Scientist: The target is a NERD domain-containing protein from a Myxococcales bacterium, with this sequence: MAAESSQEHLVRTLLRDRFGAALRRIPESTEMTPDYELLSRGARVAVLEVKTLKASVVSEASGWTVERPNAHSWSGTRKDNALARVASHIHKAAKQLRRYAEPKVLVFVNEETMADVLDLEEAVTGHQIYGSETSGYVINTASERIAEGRIREDRWFIDLYIWIDTARGPRTVFPTSGRVECHPATEETVVFRVTSDAGLAIATGVFGCAPST

The starting design is a 75-residue minibinder: MNLDKTAIYSIFVKVGDELIYVSSVITDDFDEEMQKFIDFAEDYQKEHPDEKLTFILIRWNRFKRKVTVYEITFD

A model of the two together, with the target as the first chain:
Amino acid sequence: MAAESSQEHLVRTLLRDRFGAALRRIPESTEMTPDYELLSRGARVAVLEVKTLKASVVSEASGWTVERPNAHSWSGTRKDNALARVASHIHKAAKQLRRYAEPKVLVFVNEETMADVLDLEEAVTGHQIYGSETSGYVINTASERIAEGRIREDRWFIDLYIWIDTARGPRTVFPTSGRVECHPATEETVVFRVTSDAGLAIATGVFGCAPST
Amino acid sequence: MNLDKTAIYSIFVKVGDELIYVSSVITDDFDEEMQKFIDFAEDYQKEHPDEKLTFILIRWNRFKRKVTVYEITFD
């Protein structure tokens, strides 16, 4: 018997308390199963999987000297692999959800300060967006290798993505693209990214989200 | 702004096992942000002379998909 993880518990309680949505755990079986069913008026309206993006650690040391008395300093560099990790989760979640007829919901719990919902957007669209309102935004297609690779079908098979940030840190202003806004004042940032008409119906009808204009 | 050099610079203070978020900025000026970080760390430590603090600057280059962490402590 598998216990509910702390991240799964956070999702279940957050969606219940902020959005009035009821999740019921699906019992494990020998077949791949999603974590939850989403209930509306006691009936399953979607199946839902939770994936956690865990924080990464930098371990490689390099030389960096600060010209201050009594200062000790170091630096380290790592690759930012958030996009690849998001894509891997999408692929696995699609396998877990594929045998169900109901709409598919994938929830990301982001514990990585150096990841945000733009990593999800890049995985789904293949478009890397960076810059600012002041400097101008740049869009390139460098991430199409991820989006058009192993997850080419998987990314659209998921009807609704929910991104929950639990780590405090920088957040990039996110251009709207298939997204709906849910704006209760809270400590956690929650973003809904819709990919289909069925996903939109869940976001608006179950979670009470308003479509972005 | 030079897009190859543009990154998100985030400052944290670590107190024991807790990581406290301070601020961030998007810029292409590494030298300026590094100097700001060093000055902040020095000033902050002076205001907390008996605390063991670790100051952390994270440079997150989304374009190149690289994260660099810079740490300072004082005796």

Where does it sit?

Colleague: Its fourth strand pairs with the target's backbone between Asn70 and Asp80. Around that pairing, the target offers nonpolar surfaces at Trp64, Met114 and Tyr130, and an acidic patch of Asp116, Asp119 and Glu122. All structures and binding effects here are computed, not measured.

Scientist: With glutamine in place of the binder's Met1, histidine in place of Arg62 and serine in place of Lys66, does binding go down?

Colleague: Yes, predicted binding goes down. Arg62 makes salt bridges with the target's acidic patch, which the shorter, mostly neutral histidine only grazes. That may explain the loss, although Gln1 also gives up contact with target Ser135. The starting design remains the parent sequence, our best so far.

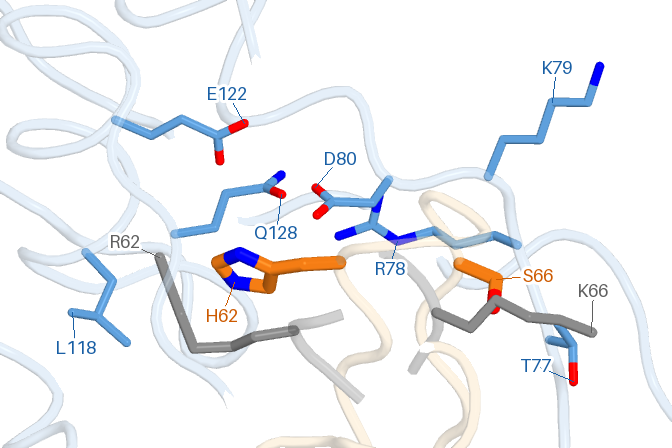
Histidine in place of Arg62 and serine in place of Lys66, with old side chains gray, new ones orange and target residues, including Asp80 and Glu122, blue. Throughout, dashed lines are the polar contacts of just the one model drawn; some don't hold up in repeat predictions, and the text doesn't count them.

Scientist: Will arginine in place of both Asp39 and Phe63 let the binder engage more strongly?

Colleague: Yes, more strongly in the prediction, so this mutant becomes the parent sequence. In its loop, Arg63 still rests against target Tyr130 and adds a backbone hydrogen bond to target Gln128. Helix position 39 loses its salt bridge to target Arg68, so Arg63 seems the likelier contributor, though neither mutation is isolated.

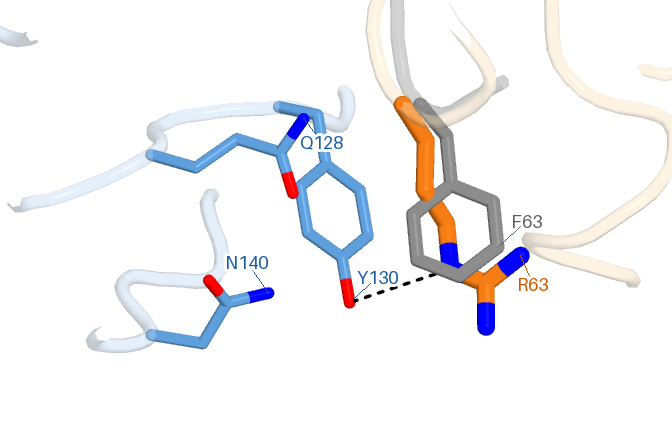
Arginine in place of Phe63, with target Gln128, Tyr130 and Asn140.

Scientist: Is complex formation favoured or disfavoured by threonine in place of Arg63, tryptophan in place of Val67 and serine in place of Ile72?

Colleague: Strongly disfavoured, as modelled, and the parent sequence stays. Serine forms a hydrogen bond to target Ser73 but loses isoleucine's nonpolar contact with target Trp64 and Val66. Trp67 keeps the strand pairing, though its bulk may fit poorly, and Thr63 switches its hydrogen bonding to target Tyr130.

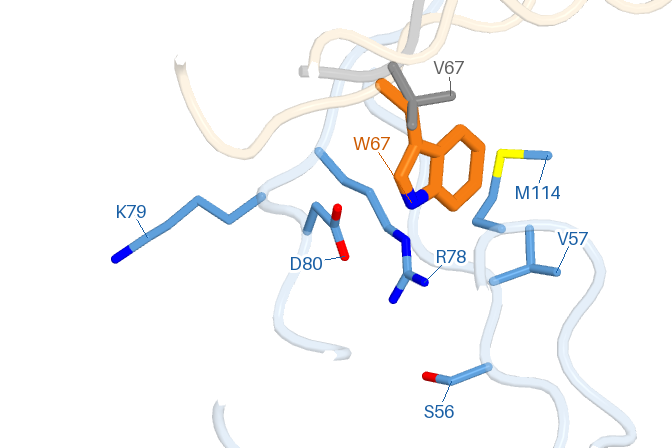
Tryptophan in place of Val67, with target Arg78, Asp80 and Met114.

Scientist: Would tyrosine in place of Met1, tryptophan in place of Arg65 and lysine in place of Val67 raise or lower binding?

Colleague: They are expected to lower it sharply, so none is kept. No reliable placement emerges for this mutant. In the parent sequence, Arg65 pairs with target Asp80, Asp119 and Glu122, and Val67 lies against target Met114. Removing the former's charge and charging the latter could both hurt.

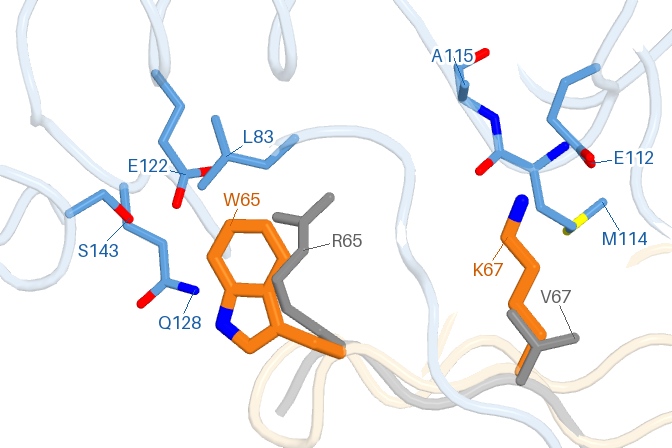
Tryptophan in place of Arg65 and lysine in place of Val67, laid onto the earlier design's pose, with target Met114 and Glu122.

Scientist: Does binding drop with glutamine in place of Glu42, tyrosine in place of Trp60 and asparagine in place of Thr68?

Colleague: Yes, it is predicted to drop, and the parent sequence stands. Neutral Gln42 loses the salt bridge to target Arg68, and Asn68 loses the hydrogen bond to target Thr77. Tyr60 still bonds to target Asp80 but leaves target Ala115 and Pro170. Any of these could matter.

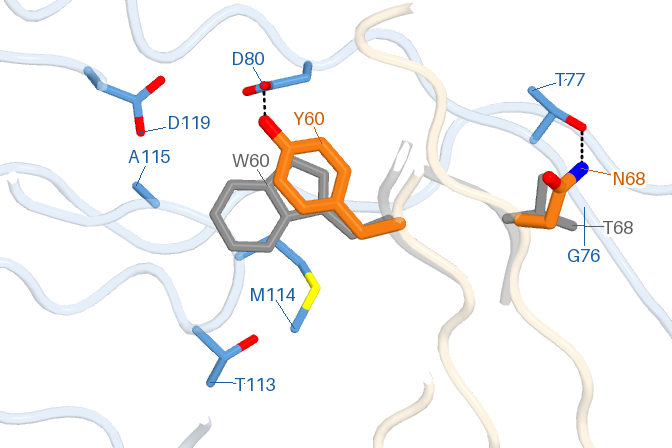
Tyrosine in place of Trp60 and asparagine in place of Thr68, with target Thr77, Asp80 and Met114.

Scientist: Will aspartate in place of Glu42 and methionine in place of Asp75 strengthen the binder's hold?

Colleague: No, the computed hold is about as strong, and neither is adopted. The shorter Asp42 no longer reaches target Arg68. Terminal Met75 loses a hydrogen bond to target His72 but keeps its backbone pairing with target Asn70. The lost interactions appear dispensable here.

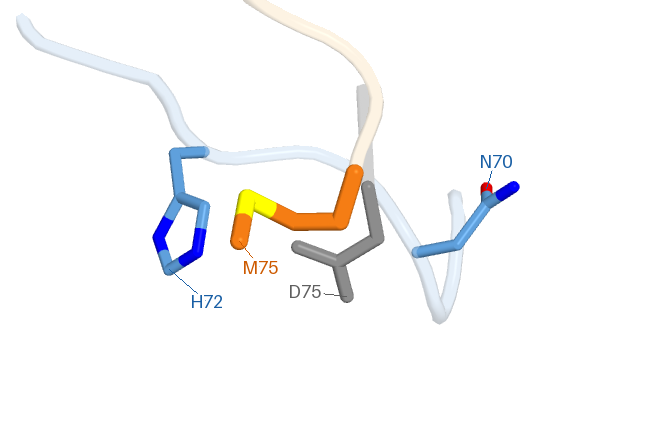
Methionine in place of Asp75, with target Asn70 and His72.

Scientist: Do lysine in place of Arg63, glutamate in place of Lys66 and isoleucine in place of Val67 favour or disfavour the complex?

Colleague: They favour it in the prediction, giving a new parent sequence. Lys63 and Glu66 preserve their predecessors' contacts. Ile67 keeps target Arg78 and Met114 and also reaches target Asp80. A slightly larger branched side chain may fill that space better, though the gain belongs to the combination.

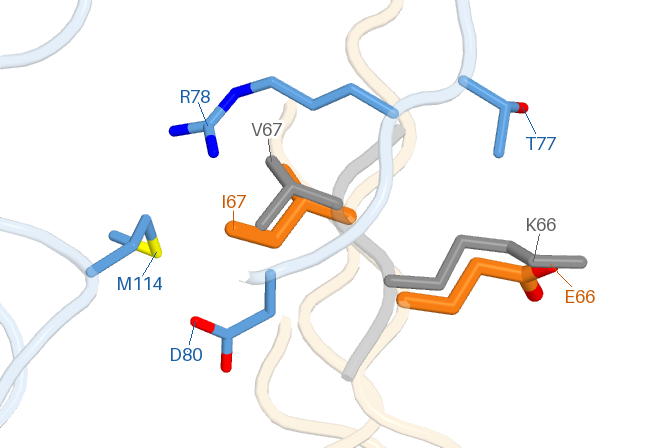
Isoleucine in place of Val67 and glutamate in place of Lys66, with target Thr77, Arg78, Asp80 and Met114.

Scientist: Relative to that parent sequence, would isoleucine in place of Tyr21 and tryptophan in place of Tyr70 raise or lower binding?

Colleague: Neither; expected binding is about unchanged, so both are left behind. On the second strand, Ile21 loses target Arg168 but retains target Gly169 and Pro170. Trp70 meets target Trp64 and Ser75 as tyrosine does, suggesting either ring serves.

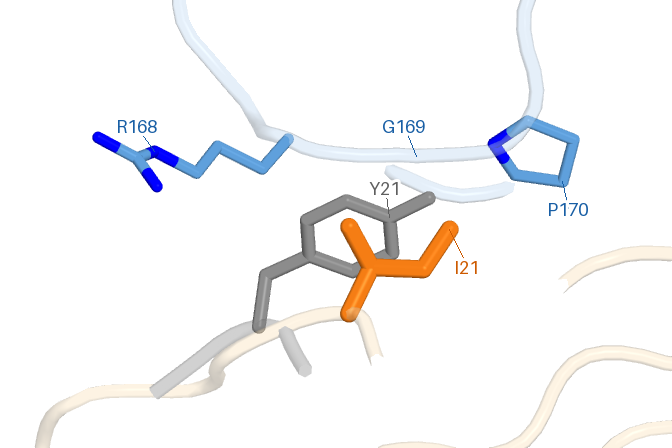
Isoleucine in place of Tyr21, with target Arg168, Gly169 and Pro170.

Scientist: With serine in place of Ile8, valine in place of Ser24 and leucine in place of Asp75, does binding fall?

Colleague: Yes, modelled binding falls, and the mutant is set aside. The small, polar Ser8 only brushes target Pro170, and binder Phe12 loses target Met114, so weaker packing by the first strand is a plausible cause. Val24 keeps its contact, while Leu75 sheds the same hydrogen bond as the tolerated methionine.

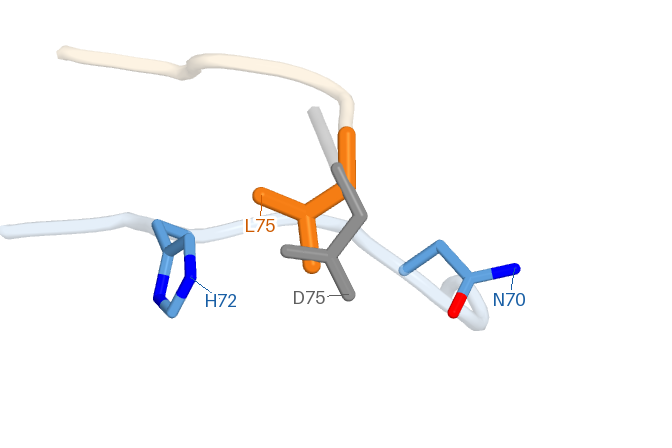
Leucine in place of Asp75, with target Asn70 and His72.

Scientist: Will threonine in place of Phe12, valine in place of Met34 and glutamate in place of Arg65 make the binder engage more strongly?

Colleague: No, far less strongly by prediction, so the parent sequence stays. Glu65 finds target Arg145 but forfeits the salt bridges to target Asp80, Asp119 and Glu122, which probably repel it. The smaller Thr12 and Val34 also lose packing against target Met114 and Trp64, respectively.

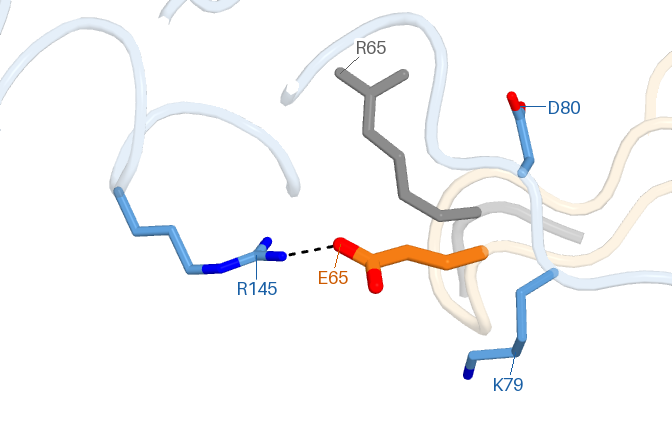
Glutamate in place of Arg65, with the old binder laid onto the new pose and target Lys79, Asp80 and Arg145.

Scientist: Is the complex favoured or disfavoured by aspartate in place of Arg39 and lysine in place of both Trp60 and Arg65?

Colleague: Favoured, as computed, and all three carry forward. On the third strand, Lys60 forms salt bridges with target Asp116 and Asp119 and a hydrogen bond to the backbone of target Met114. Lys65 retains the bridge to target Glu122, and Asp39 restores the one to target Arg68. Together they probably match the target's charges better.

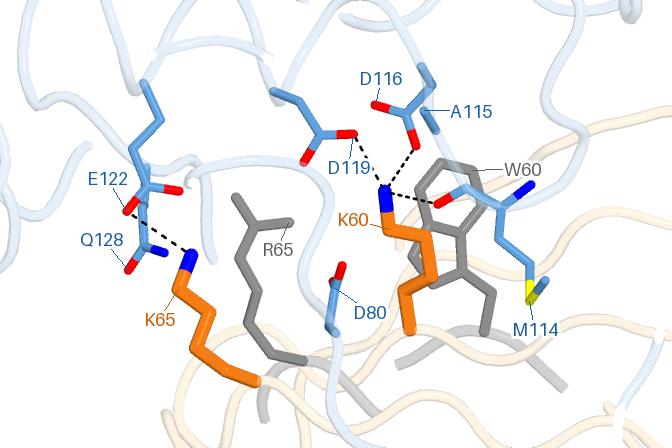
Lysine in place of both Arg65 and Trp60, with target Asp80, Met114, Asp116, Asp119 and Glu122.

Scientist: Would valine in place of Ile8, isoleucine in place of Leu19 and tyrosine in place of Phe74 raise or lower binding?

Colleague: Neither; predicted binding stays about level, and the parent sequence is retained. Val8 trades target Leu118 for target Phe174, Ile19 still skims target Thr113, and Tyr74 still rests on target Ala71. These conservative mutations leave the chemistry similar.

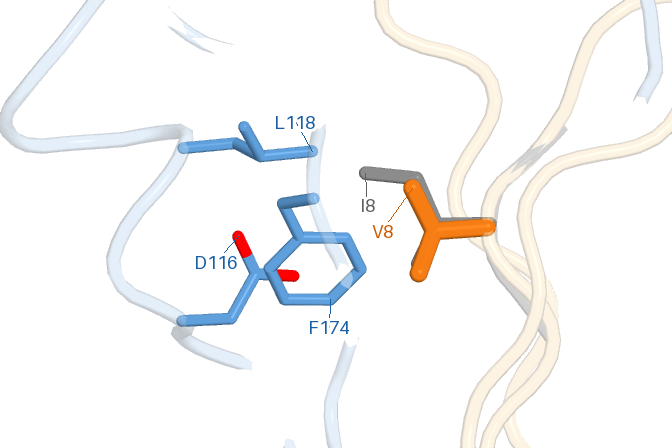
Valine in place of Ile8, with target Asp116, Leu118 and Phe174.

Scientist: Does binding go down with histidine in place of Leu3 and arginine in place of Tyr21?

Colleague: No, it stays roughly level in the prediction, and neither is kept. His3 remains against target Tyr130. Arg21 gains a salt bridge to target Asp165 and hydrogen bonds to the adjoining target loop, but binder Lys60 loses its bridge to target Asp116. Gains and losses may cancel.

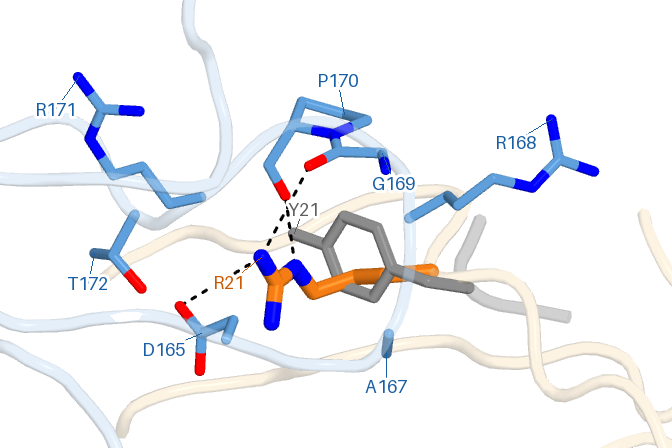
Arginine in place of Tyr21, with target Asp165, Arg168, Gly169 and Pro170.

Scientist: Will glutamine in place of Ser10, histidine in place of Tyr21 and arginine in place of Thr68 tighten binding?

Colleague: No, binding is modelled as weaker, so the parent sequence holds. Gln10 loses serine's hydrogen bond to target Arg168, and binder Thr6, Ile26 and Asp28 lose contacts around target Gly131 and Tyr137. Yet His21 gains hydrogen bonds and binder Arg68 keeps its bond to target Thr77, so the contacts explain this only partly.

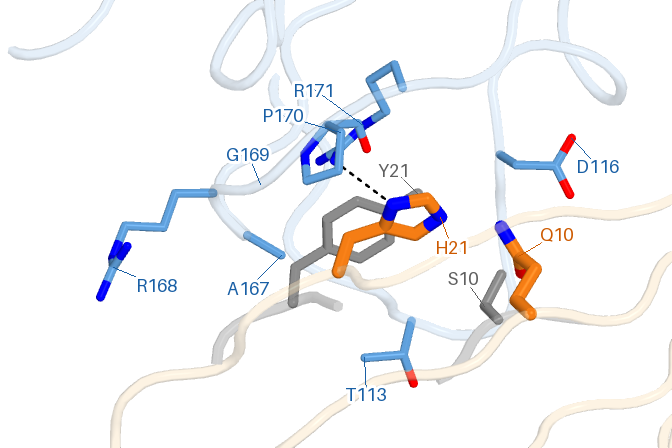
Histidine in place of Tyr21 and glutamine in place of Ser10, with target Thr113, Asp116, Arg168 and Arg171.

Scientist: Do arginine in place of Ile38, alanine in place of Lys60 and methionine in place of Arg62 favour or disfavour complex formation?

Colleague: They are predicted to disfavour it heavily and are dropped. The mutant's position is too uncertain to assign contacts. It removes positive charges near the target's acidic patch and adds one where Ile38 meets target Trp64, Val66 and Arg68, both plausibly costly.

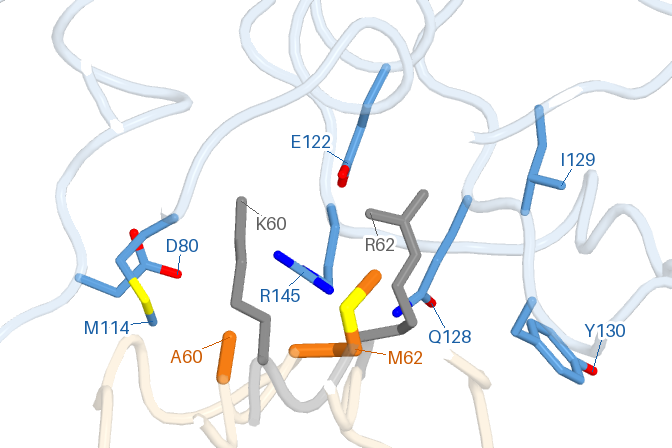
Methionine in place of Arg62 and alanine in place of Lys60, with target Met114, Glu122, Gln128 and Tyr130.

Scientist: Would proline in place of Asp28, isoleucine in place of Lys60 and valine in place of Tyr70 raise or lower binding?

Colleague: Lower it greatly, by prediction, so none is adopted. Pro28 loses hydrogen bonds to target Ser132 and Ser135, Ile60 cannot form lysine's salt bridges, and Val70 loses target Ser75. The binder also shifts, perhaps because several anchors go together.

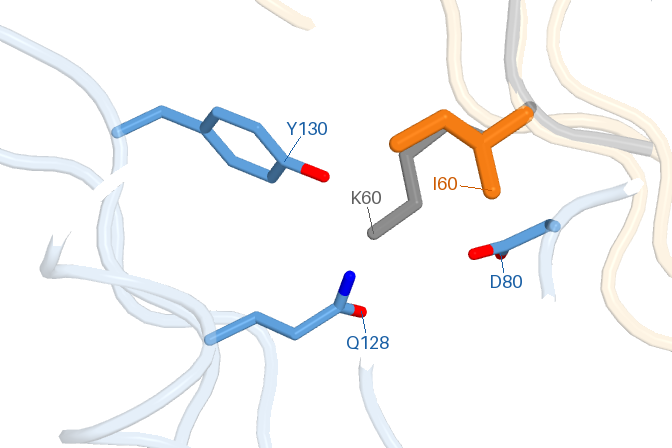
Isoleucine in place of Lys60, with the old binder laid onto the new pose and target Asp80, Gln128 and Tyr130.

Scientist: Which design comes out best overall?

Colleague: The one with lysine in place of Trp60, Phe63 and Arg65, glutamate in place of Lys66 and isoleucine in place of Val67. Its interface is confidently modelled, and its predicted binding is far better than the starting design's: MNLDKTAIYSIFVKVGDELIYVSSVITDDFDEEMQKFIDFAEDYQKEHPDEKLTFILIRKNRKKKEITVYEITFD

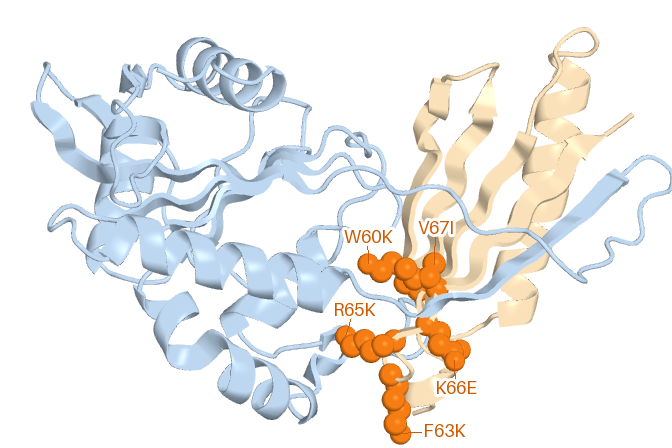
The whole final complex, with the target pale blue, the binder pale orange and side chains that differ from the start as orange spheres.

Scientist: So what does this target want from a binder?

Colleague: The predictions favour a strand at binder positions 65 to 75 paired with the target's backbone. They prefer a medium, branched nonpolar side chain at 67 against target Met114, plus an aromatic at 70 and isoleucines at 38 and 72 around target Trp64. They also favour lysines at 60 and 65 facing the acidic patch, and arginine at 62 beside target Gln128 and Tyr130.

Mutants that remove those positive charges, put tryptophan or lysine at 67, or make 38 or 72 polar are predicted to fare worse, while 21, 74 and 75 appear more tolerant. Because the mutations come in groups, each preference remains an inference.